Changes to a minibinder against a CBS domain protein

The target was a CBS domain protein from Rhodospirillales.

Target sequence: MRVAEIMTRDVHFLSPDASVQQAARLMAELDVGALPVGEAADLRGILTDRDVLIRVVAQGRDPATTPVAAVMSSDVLTCTGEEPVEAVLLRMESRQVRRVPVLEEGRVVGMLGARAILAVAGKAAADDGGPGGRGPLR

Starting binder sequence: EEEEVEEILRNNPHFVMSKKLSDDEAYALFLSRYGGYFYIIFARYNIRRRELRILGWRRIELPQ

Co-folded model of the target and the binder:
Amino acid sequence: MRVAEIMTRDVHFLSPDASVQQAARLMAELDVGALPVGEAADLRGILTDRDVLIRVVAQGRDPATTPVAAVMSSDVLTCTGEEPVEAVLLRMESRQVRRVPVLEEGRVVGMLGARAILAVAGKAAADDGGPGGRGPLR
Amino acid sequence: EEEEVEEILRNNPHFVMSKKLSDDEAYALFLSRYGGYFYIIFARYNIRRRELRILGWRRIELPQ
């Protein structure tokens, strides 16, 4: 299974100039723990809810006046749509990240996250009446 | 492979991603390195019954 087959294509970006408070509100509204920063043709970084906790709240910074660019991670794990999902999951585990932008020719075309992977697995299990589902049994 | 999956789950895998679907049900993805392989284990948790059901799993060789 390739990333492009299961990635979400509706990608929401944070402006680097948005406040951390705006970012947290968008994460809550979309029910996600991470958002890419920049735009599809210019991925600048990623901000996670843990980044907000550690880099803003724990440091006593004001979320309303702290820009996303000041606390985002600029070293973003990315992948391509042609990659096997398993290979990307290994890198996600290694880097301890749960959402990965998908690039094609330098542009963000999607996001790979646990929701998409679990939705595919959950649908497959619902179609299978036996233990163990589609993988090796038990 | 199956006994490795059971051993991984018994030892509480370090990296878990989950999605709650209802008050009684969640899906989970367990990621673990074991025996030279990377294991990807799909499971469903029934909250009321307190049961974890393995839905399936895969493994790939770890790179050097």
């Amino acid at each position: 299974m390739r990333v492009a087959e299961i990635m979400t294509r509706d990608v929401h970006f944070l402006s680097p100039d948005a406040s951390v408070q705006q970012a947290a509100r968008l994460m809550a509204e979309l029910d996600v723990g991470a958002l890419p920063v920049g735009e599809a043709a210019d991925l600048r970084g990623i901000l996670t809810d843990r980044d907000v906790l550690i880099r803003v709240v724990a440091q006593g910074r004001d979320p309303a006046t702290t820009p996303v660019a000041a606390v985002m991670s600029s070293d973003v794990l990315t992948c391509t749509g042609e990659e096997p999902v398993e290979a990307v999951l290994l890198r996600m585990e290694s880097r301890q990240v749960r959402r990965v932008p998908v690039l094609e020719e330098g542009r963000v075309v999607g996001m790979l996250g646990a929701r998409a992977i679990l939705a595919v697995a959950g649908k497959a299990a619902a179609d299978d009446g036996g233990p163990g589902g589609r993988g090796p049994l038990r | 492979e199956e006994e490795e999956v059971e051993e991984i789950l018994r030892n509480n895998p370090h990296f878990v991603m989950s999605k709650k679907l209802s008050d009684d049900e969640a899906y989970a993805l367990f990621l673990s390195r074991y025996g030279g392989y990377f294991y990807i284990i799909f499971a469903r948790y029934n909250i009321r019954r307190r049961e974890l059901r393995i839905l399936g799993w895969r493994r790939i060789e770890l790179p050097q």

None of these binders was made or tested, and all structures and binding effects are predictions.

Against the starting design, the first reference, E2V+F42Y was predicted to win on binding. In the binder's third strand, Phe42 had packed against target Ile117 and Ala121, whereas Tyr42 met Ala121 and Leu137. Binder position 2 made no steady contact either way, so the tyrosine seemed the likelier cause, though it was not tried alone. This mutant became the reference.

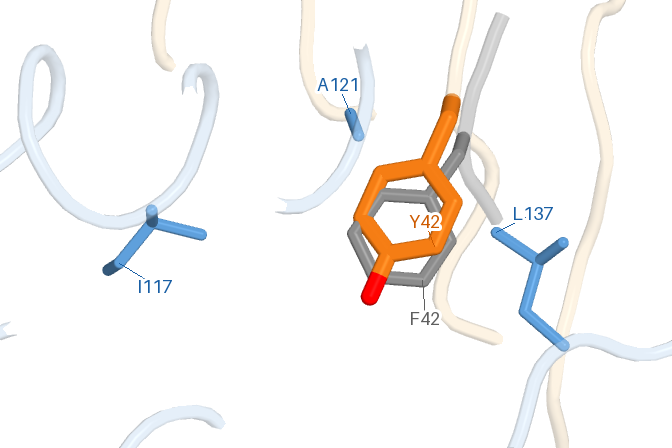
F42Y, with the old side chain in gray, the new one in orange, and target Ile117, Ala121 and Leu137 in blue. Dashes in these pictures mark polar contacts in a single prediction; some don't hold up in repeat predictions, and the text doesn't count them.

In predicted binding, the L31P+I60T mutant was severely impaired. Binder Leu31 had rested on target Leu89 and Glu93, and binder Ile60 on target Glu86, but the mutant could not be placed reliably. Proline lacks a backbone amide hydrogen and may have disrupted the second strand. Both changes were dropped.

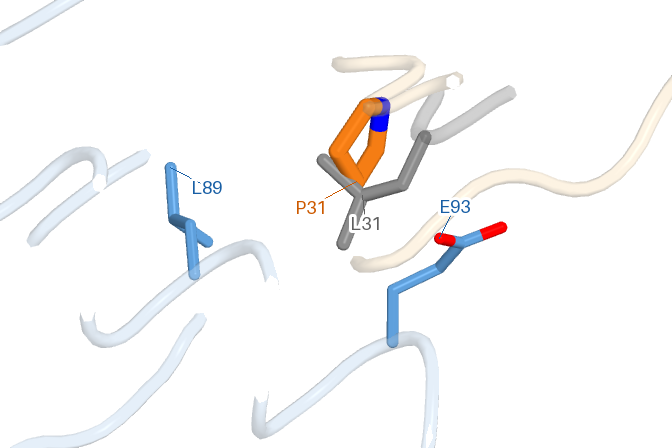
L31P beside target Leu89 and Glu93.

Carrying Y27F+F38N+L62F, the binder was expected to attach far less firmly, and the reference stayed. Binder Tyr27 had touched target Leu118 and Gly122, while binder Leu62 only grazed target Leu90. Binder Phe38 had covered target Leu89, Leu90 and Glu93, a largely greasy patch that probably suited a small, polar asparagine poorly. No dependable binding arrangement emerged.

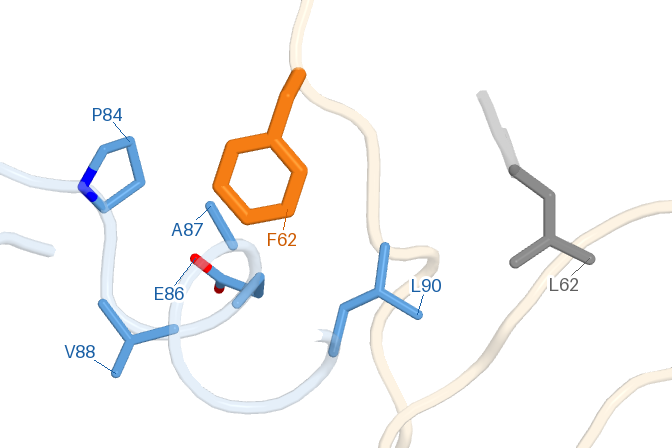
L62F, overlaid on the reference pose, near target Glu86, Ala87 and Leu90.

W57F+R58D, placed in the reference, seemed highly unfavorable to modelled binding and was discarded. Binder Trp57 had lain against target Gly135 and Pro136. Binder Arg58 had formed a salt bridge with target Glu86 and hydrogen bonds to the target backbone at Leu137 and Arg138. The mutant's placement was uncertain, but aspartate would plausibly repel Glu86.

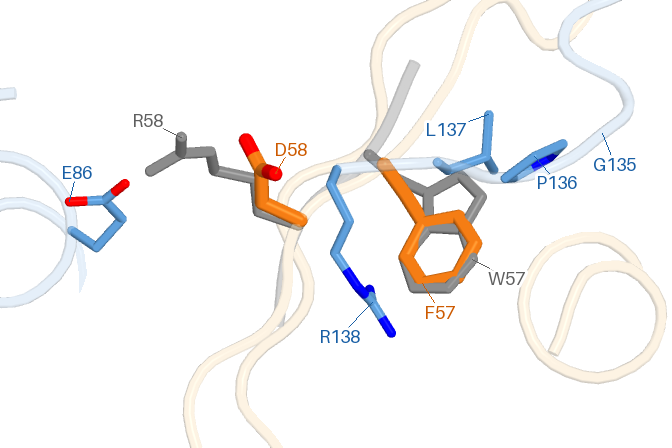
W57F+R58D with target Glu86 and Gly135 through Arg138.

After W57Y+I60L, the binder was predicted to hold on more loosely than the reference, which was retained. Binder Leu60 kept the isoleucine's contact with target Glu86, but the binder shifted. Its Tyr57 lost the tryptophan's packing on target Gly135 and Pro136 and its backbone hydrogen bond with Leu137, suggesting that the larger ring had helped hold this target loop.

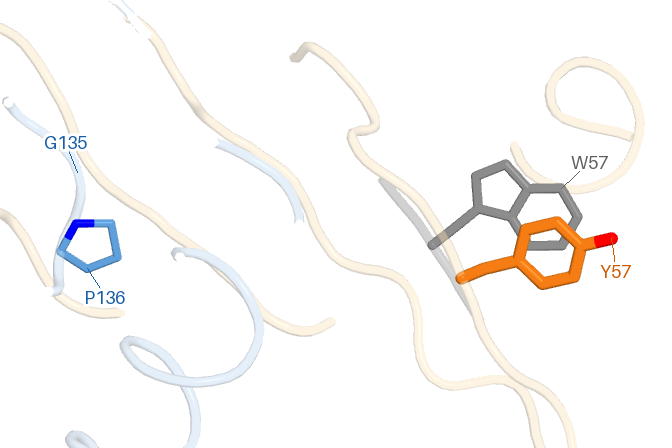
W57Y near target Gly135 and Pro136.

Against the reference, L31M+F38A lost heavily on computed binding and was set aside. Binder Leu31 and Phe38 had both pressed on target Leu89 and Glu93, and no convincing complex formed without them. Alanine probably left a hollow that the flexible methionine could not fill.

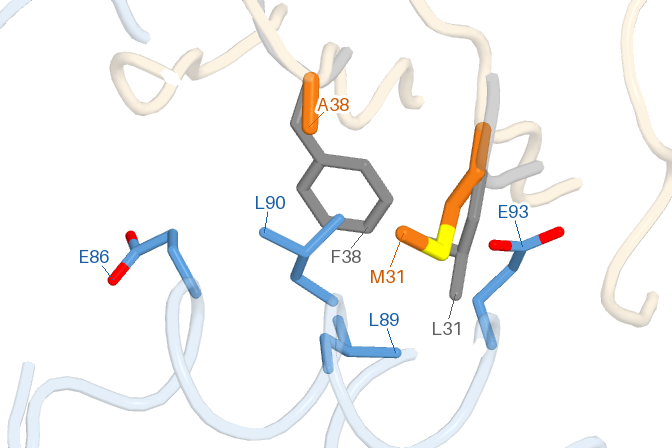
L31M+F38A facing target Leu89, Leu90 and Glu93.

Predicted binding of the A28R+I40F+R53H+I54D mutant was greatly impaired, so the reference stood. Binder Ile40 had sat against target Glu86 and Leu89, while binder Ala28 merely brushed target Leu118, and binder Arg53 and Ile54 had no lasting contact. Phenylalanine may have crowded the site, but with several changes and no reliable pose, the cause remained open.

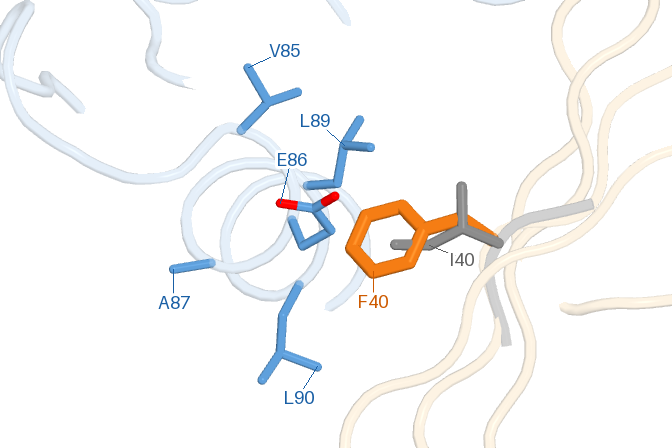
I40F, overlaid on the reference pose, near target Glu86, Leu89 and Leu90.

With F38M+I40N, the binder was expected to attach much less firmly, and neither change was kept. Binder Phe38 and Ile40 had shared target Leu89 from the same face of the third strand. The mutant found no clear placement, perhaps because losing a ring and adding a polar amide spoiled that hydrophobic surface.

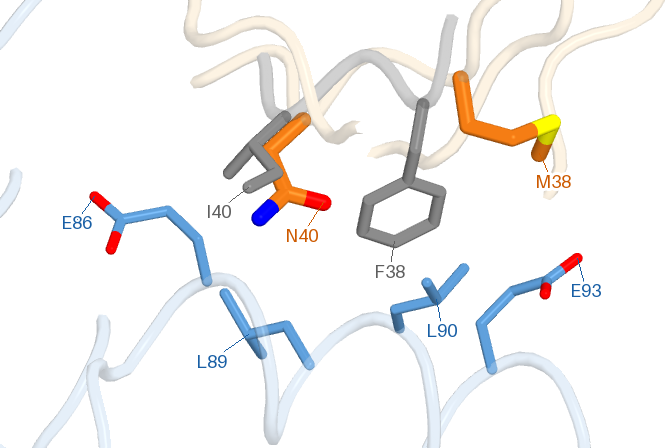
F38M+I40N, overlaid on the reference pose, with target Glu86, Leu89, Leu90 and Glu93.

K19V+R33Y+F38I appeared strongly unfavorable to predicted binding and was not adopted. Replacing binder Lys19 removed a positive charge near target Arg115, ordinarily a relief. However, binder Arg33 had made a salt bridge to target Glu93 and a hydrogen bond to Ser94, and binder Phe38 had spanned target Leu89 and Leu90. Either replacement could explain why no trustworthy pose resulted.

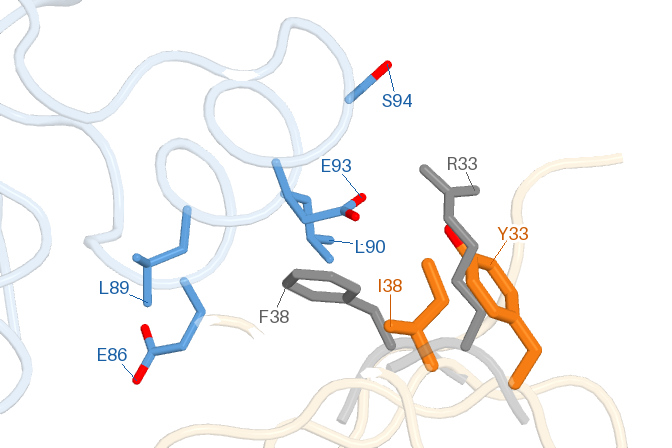
R33Y+F38I with target Leu89, Leu90, Glu93 and Ser94.

After A28E+R33Y, the modelled binder held on far more loosely than the reference, which again stayed. The mutant had no well-defined position on the target. Neutral tyrosine could not reproduce binder Arg33's charge pairing with target Glu93, and binder Glu28 may also have been unwelcome beside the nonpolar target Leu118.

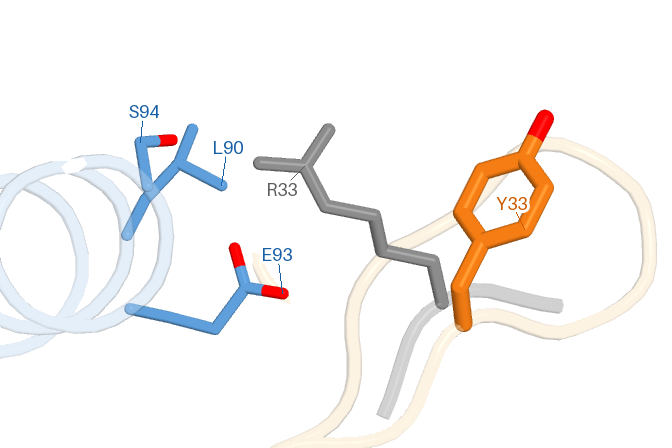
R33Y, overlaid on the reference pose, near target Leu90, Glu93 and Ser94.

Against the reference, F15V+L55P+R58E+I60M was predicted to lose by a wide margin and was rejected. Binder Phe15 had nestled among target Glu93, Gln96, Val97 and Arg98, and binder Leu55 against target Ala125. Binder Arg58 and Ile60 had both met target Glu86. Lost bulk, a proline within a strand and a reversed charge were all plausible reasons why no credible complex appeared.

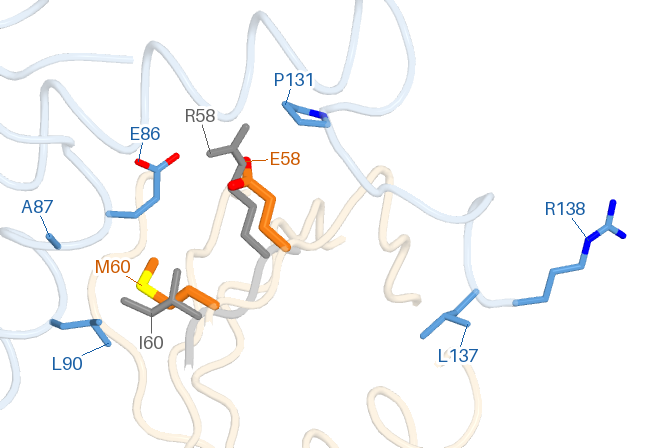
R58E+I60M with target Glu86, Leu90, Leu137 and Arg138.

In computed binding, the M17L+R58K mutant was improved, and it became the reference. Binder Met17 had touched target Met92, Arg98 and Ala114, of which leucine kept only Arg98. Binder Lys58 gave up arginine's hydrogen bonds to the target backbone but preserved the salt bridge to target Glu86, suggesting that the charge mattered more. Binder Phe15 gained packing on target Met92, and binder Lys19 on target Leu118. This mix of gains and losses did not clearly explain the result.

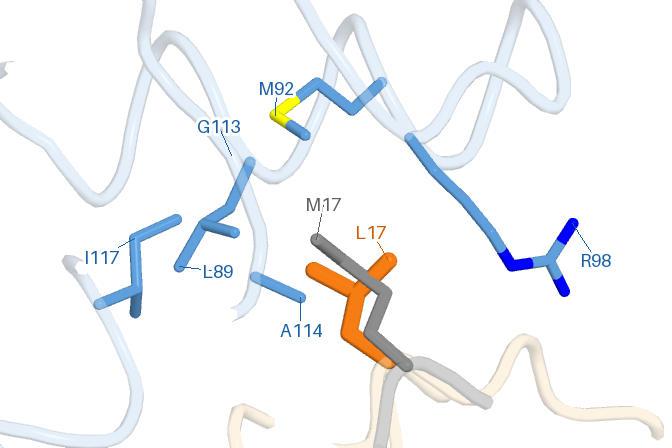
M17L among target Met92, Arg98, Ala114 and Ile117.

Carrying K19E+Y27A+G56A, the binder was expected to attach more firmly, and these changes were carried forward. Binder Glu19 turned a like-charge pairing with target Arg115 into a salt bridge, although it lay near target Asp31. Binder Ala56 packed on target Ala125 and Leu137, where glycine had made only glancing contact, and binder Leu55 gained a backbone hydrogen bond with target Gly135. These gains apparently outweighed the costs. Binder Ala27 lost most of the tyrosine's contact, binder Leu29 left target Ile117 and Leu118, and binder Arg33 lost its hydrogen bond to target Ser94.

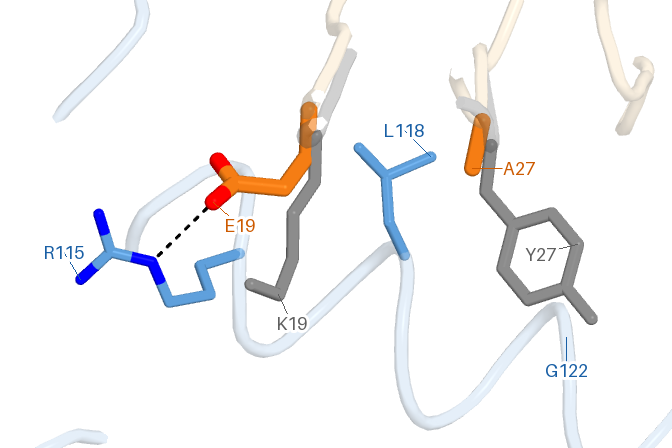
K19E+Y27A with target Arg115, Leu118 and Gly122.

E1G+H14Y+V16T+A28I seemed favorable to predicted binding and gave the next reference. Binder Gly1 and Tyr14 made no steady contact, binder Thr16 kept valine's backbone hydrogen bond to target Arg98, and binder Ile28 only skimmed target Leu118, as alanine had. Binder Leu17 newly reached target Ile117, but the changed residues' own contacts offered no explanation.

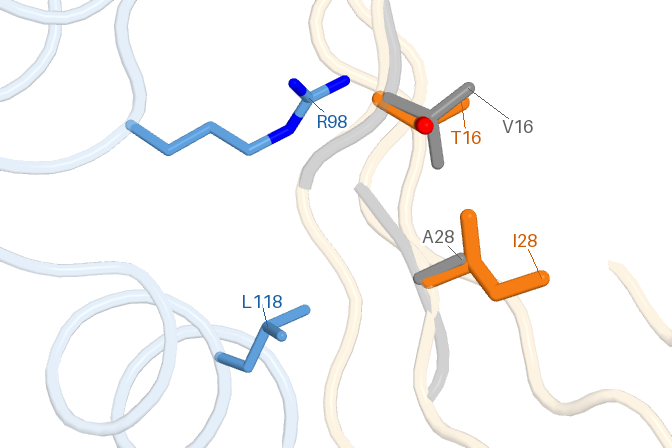
V16T+A28I with target Arg98 and Leu118.

After F15D+R33I, the binder was predicted to hold on much more loosely, so the reference remained. Binder Phe15 had packed across target Met92, Glu93, Gln96, Val97 and Arg98. Aspartate hydrogen-bonded to Gln96 but lost most of that packing and put a negative charge beside Glu93, with which binder Ile33 could form no salt bridge. Binder Leu17 and Leu29 lost hydrophobic contacts too, so both charge and fit probably suffered.

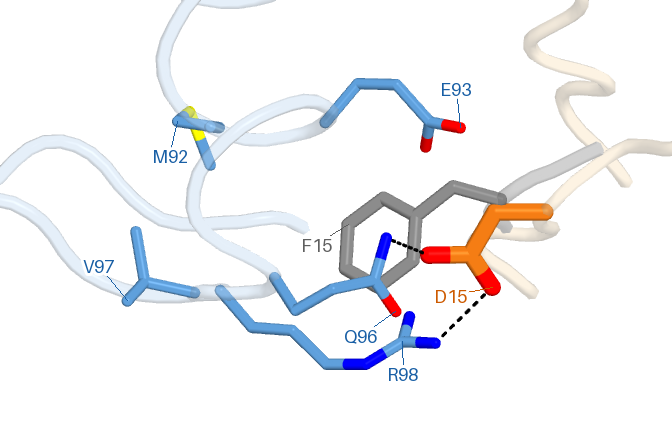
F15D among target Met92, Glu93, Gln96, Val97 and Arg98.

Against the reference, F15K+L17E+E19Y+P63L lost badly on modelled binding and was dropped. Charges replaced binder Phe15 and Leu17, which had both covered target Met92, and burying those charges would likely be costly. The changes also removed binder Glu19, the partner of target Arg115, and binder Pro63, which had leaned on target Leu90. No reliable pose was available to show which mattered most.

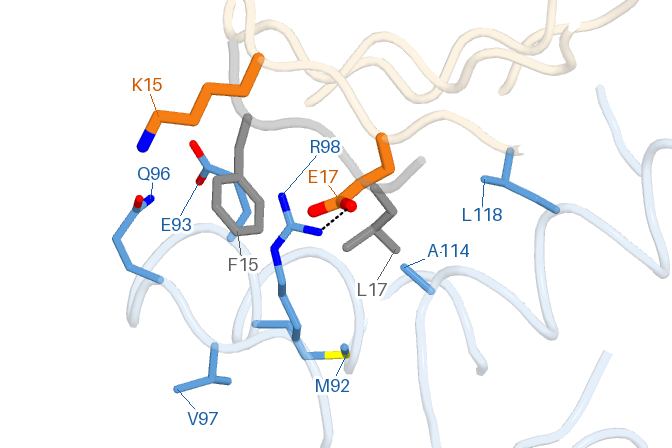
F15K+L17E near target Met92, Glu93, Arg98 and Ala114.

The best design overall carried E1G+E2V+H14Y+V16T+M17L+K19E+Y27A+A28I+F42Y+G56A+R58K and was predicted to bind far better than the start.

Its sequence: GVEEVEEILRNNPYFTLSEKLSDDEAAILFLSRYGGYFYIIYARYNIRRRELRILAWKRIELPQ

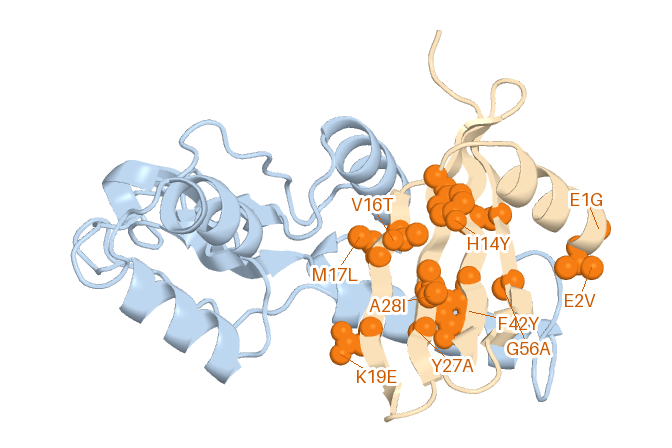
The final complex, with the target in pale blue, the binder in pale orange and side chains that differ from the start as orange spheres.

Because changes always came in groups, each position's preference was an inference. The predictions favored a hydrophobic binder face, with Leu29, Leu31, Phe38 and Ile40 over target Leu89, and binder Phe15 and Leu17 around target Met92. Every mutant that replaced Phe15 or Phe38 fared far worse. Around that core, they favored complementary charges: binder Arg33 for target Glu93, lysine or arginine at binder position 58 for target Glu86, and binder Glu19 for target Arg115. They also favored binder Tyr42 against target Ala121, and a fourth strand bearing Ala56 and Trp57 whose backbone paired with the target loop around Gly135 and Leu137. They argued against prolines in the strands, small or polar replacements in the hydrophobic face, and acidic side chains facing target Glu86 or Glu93.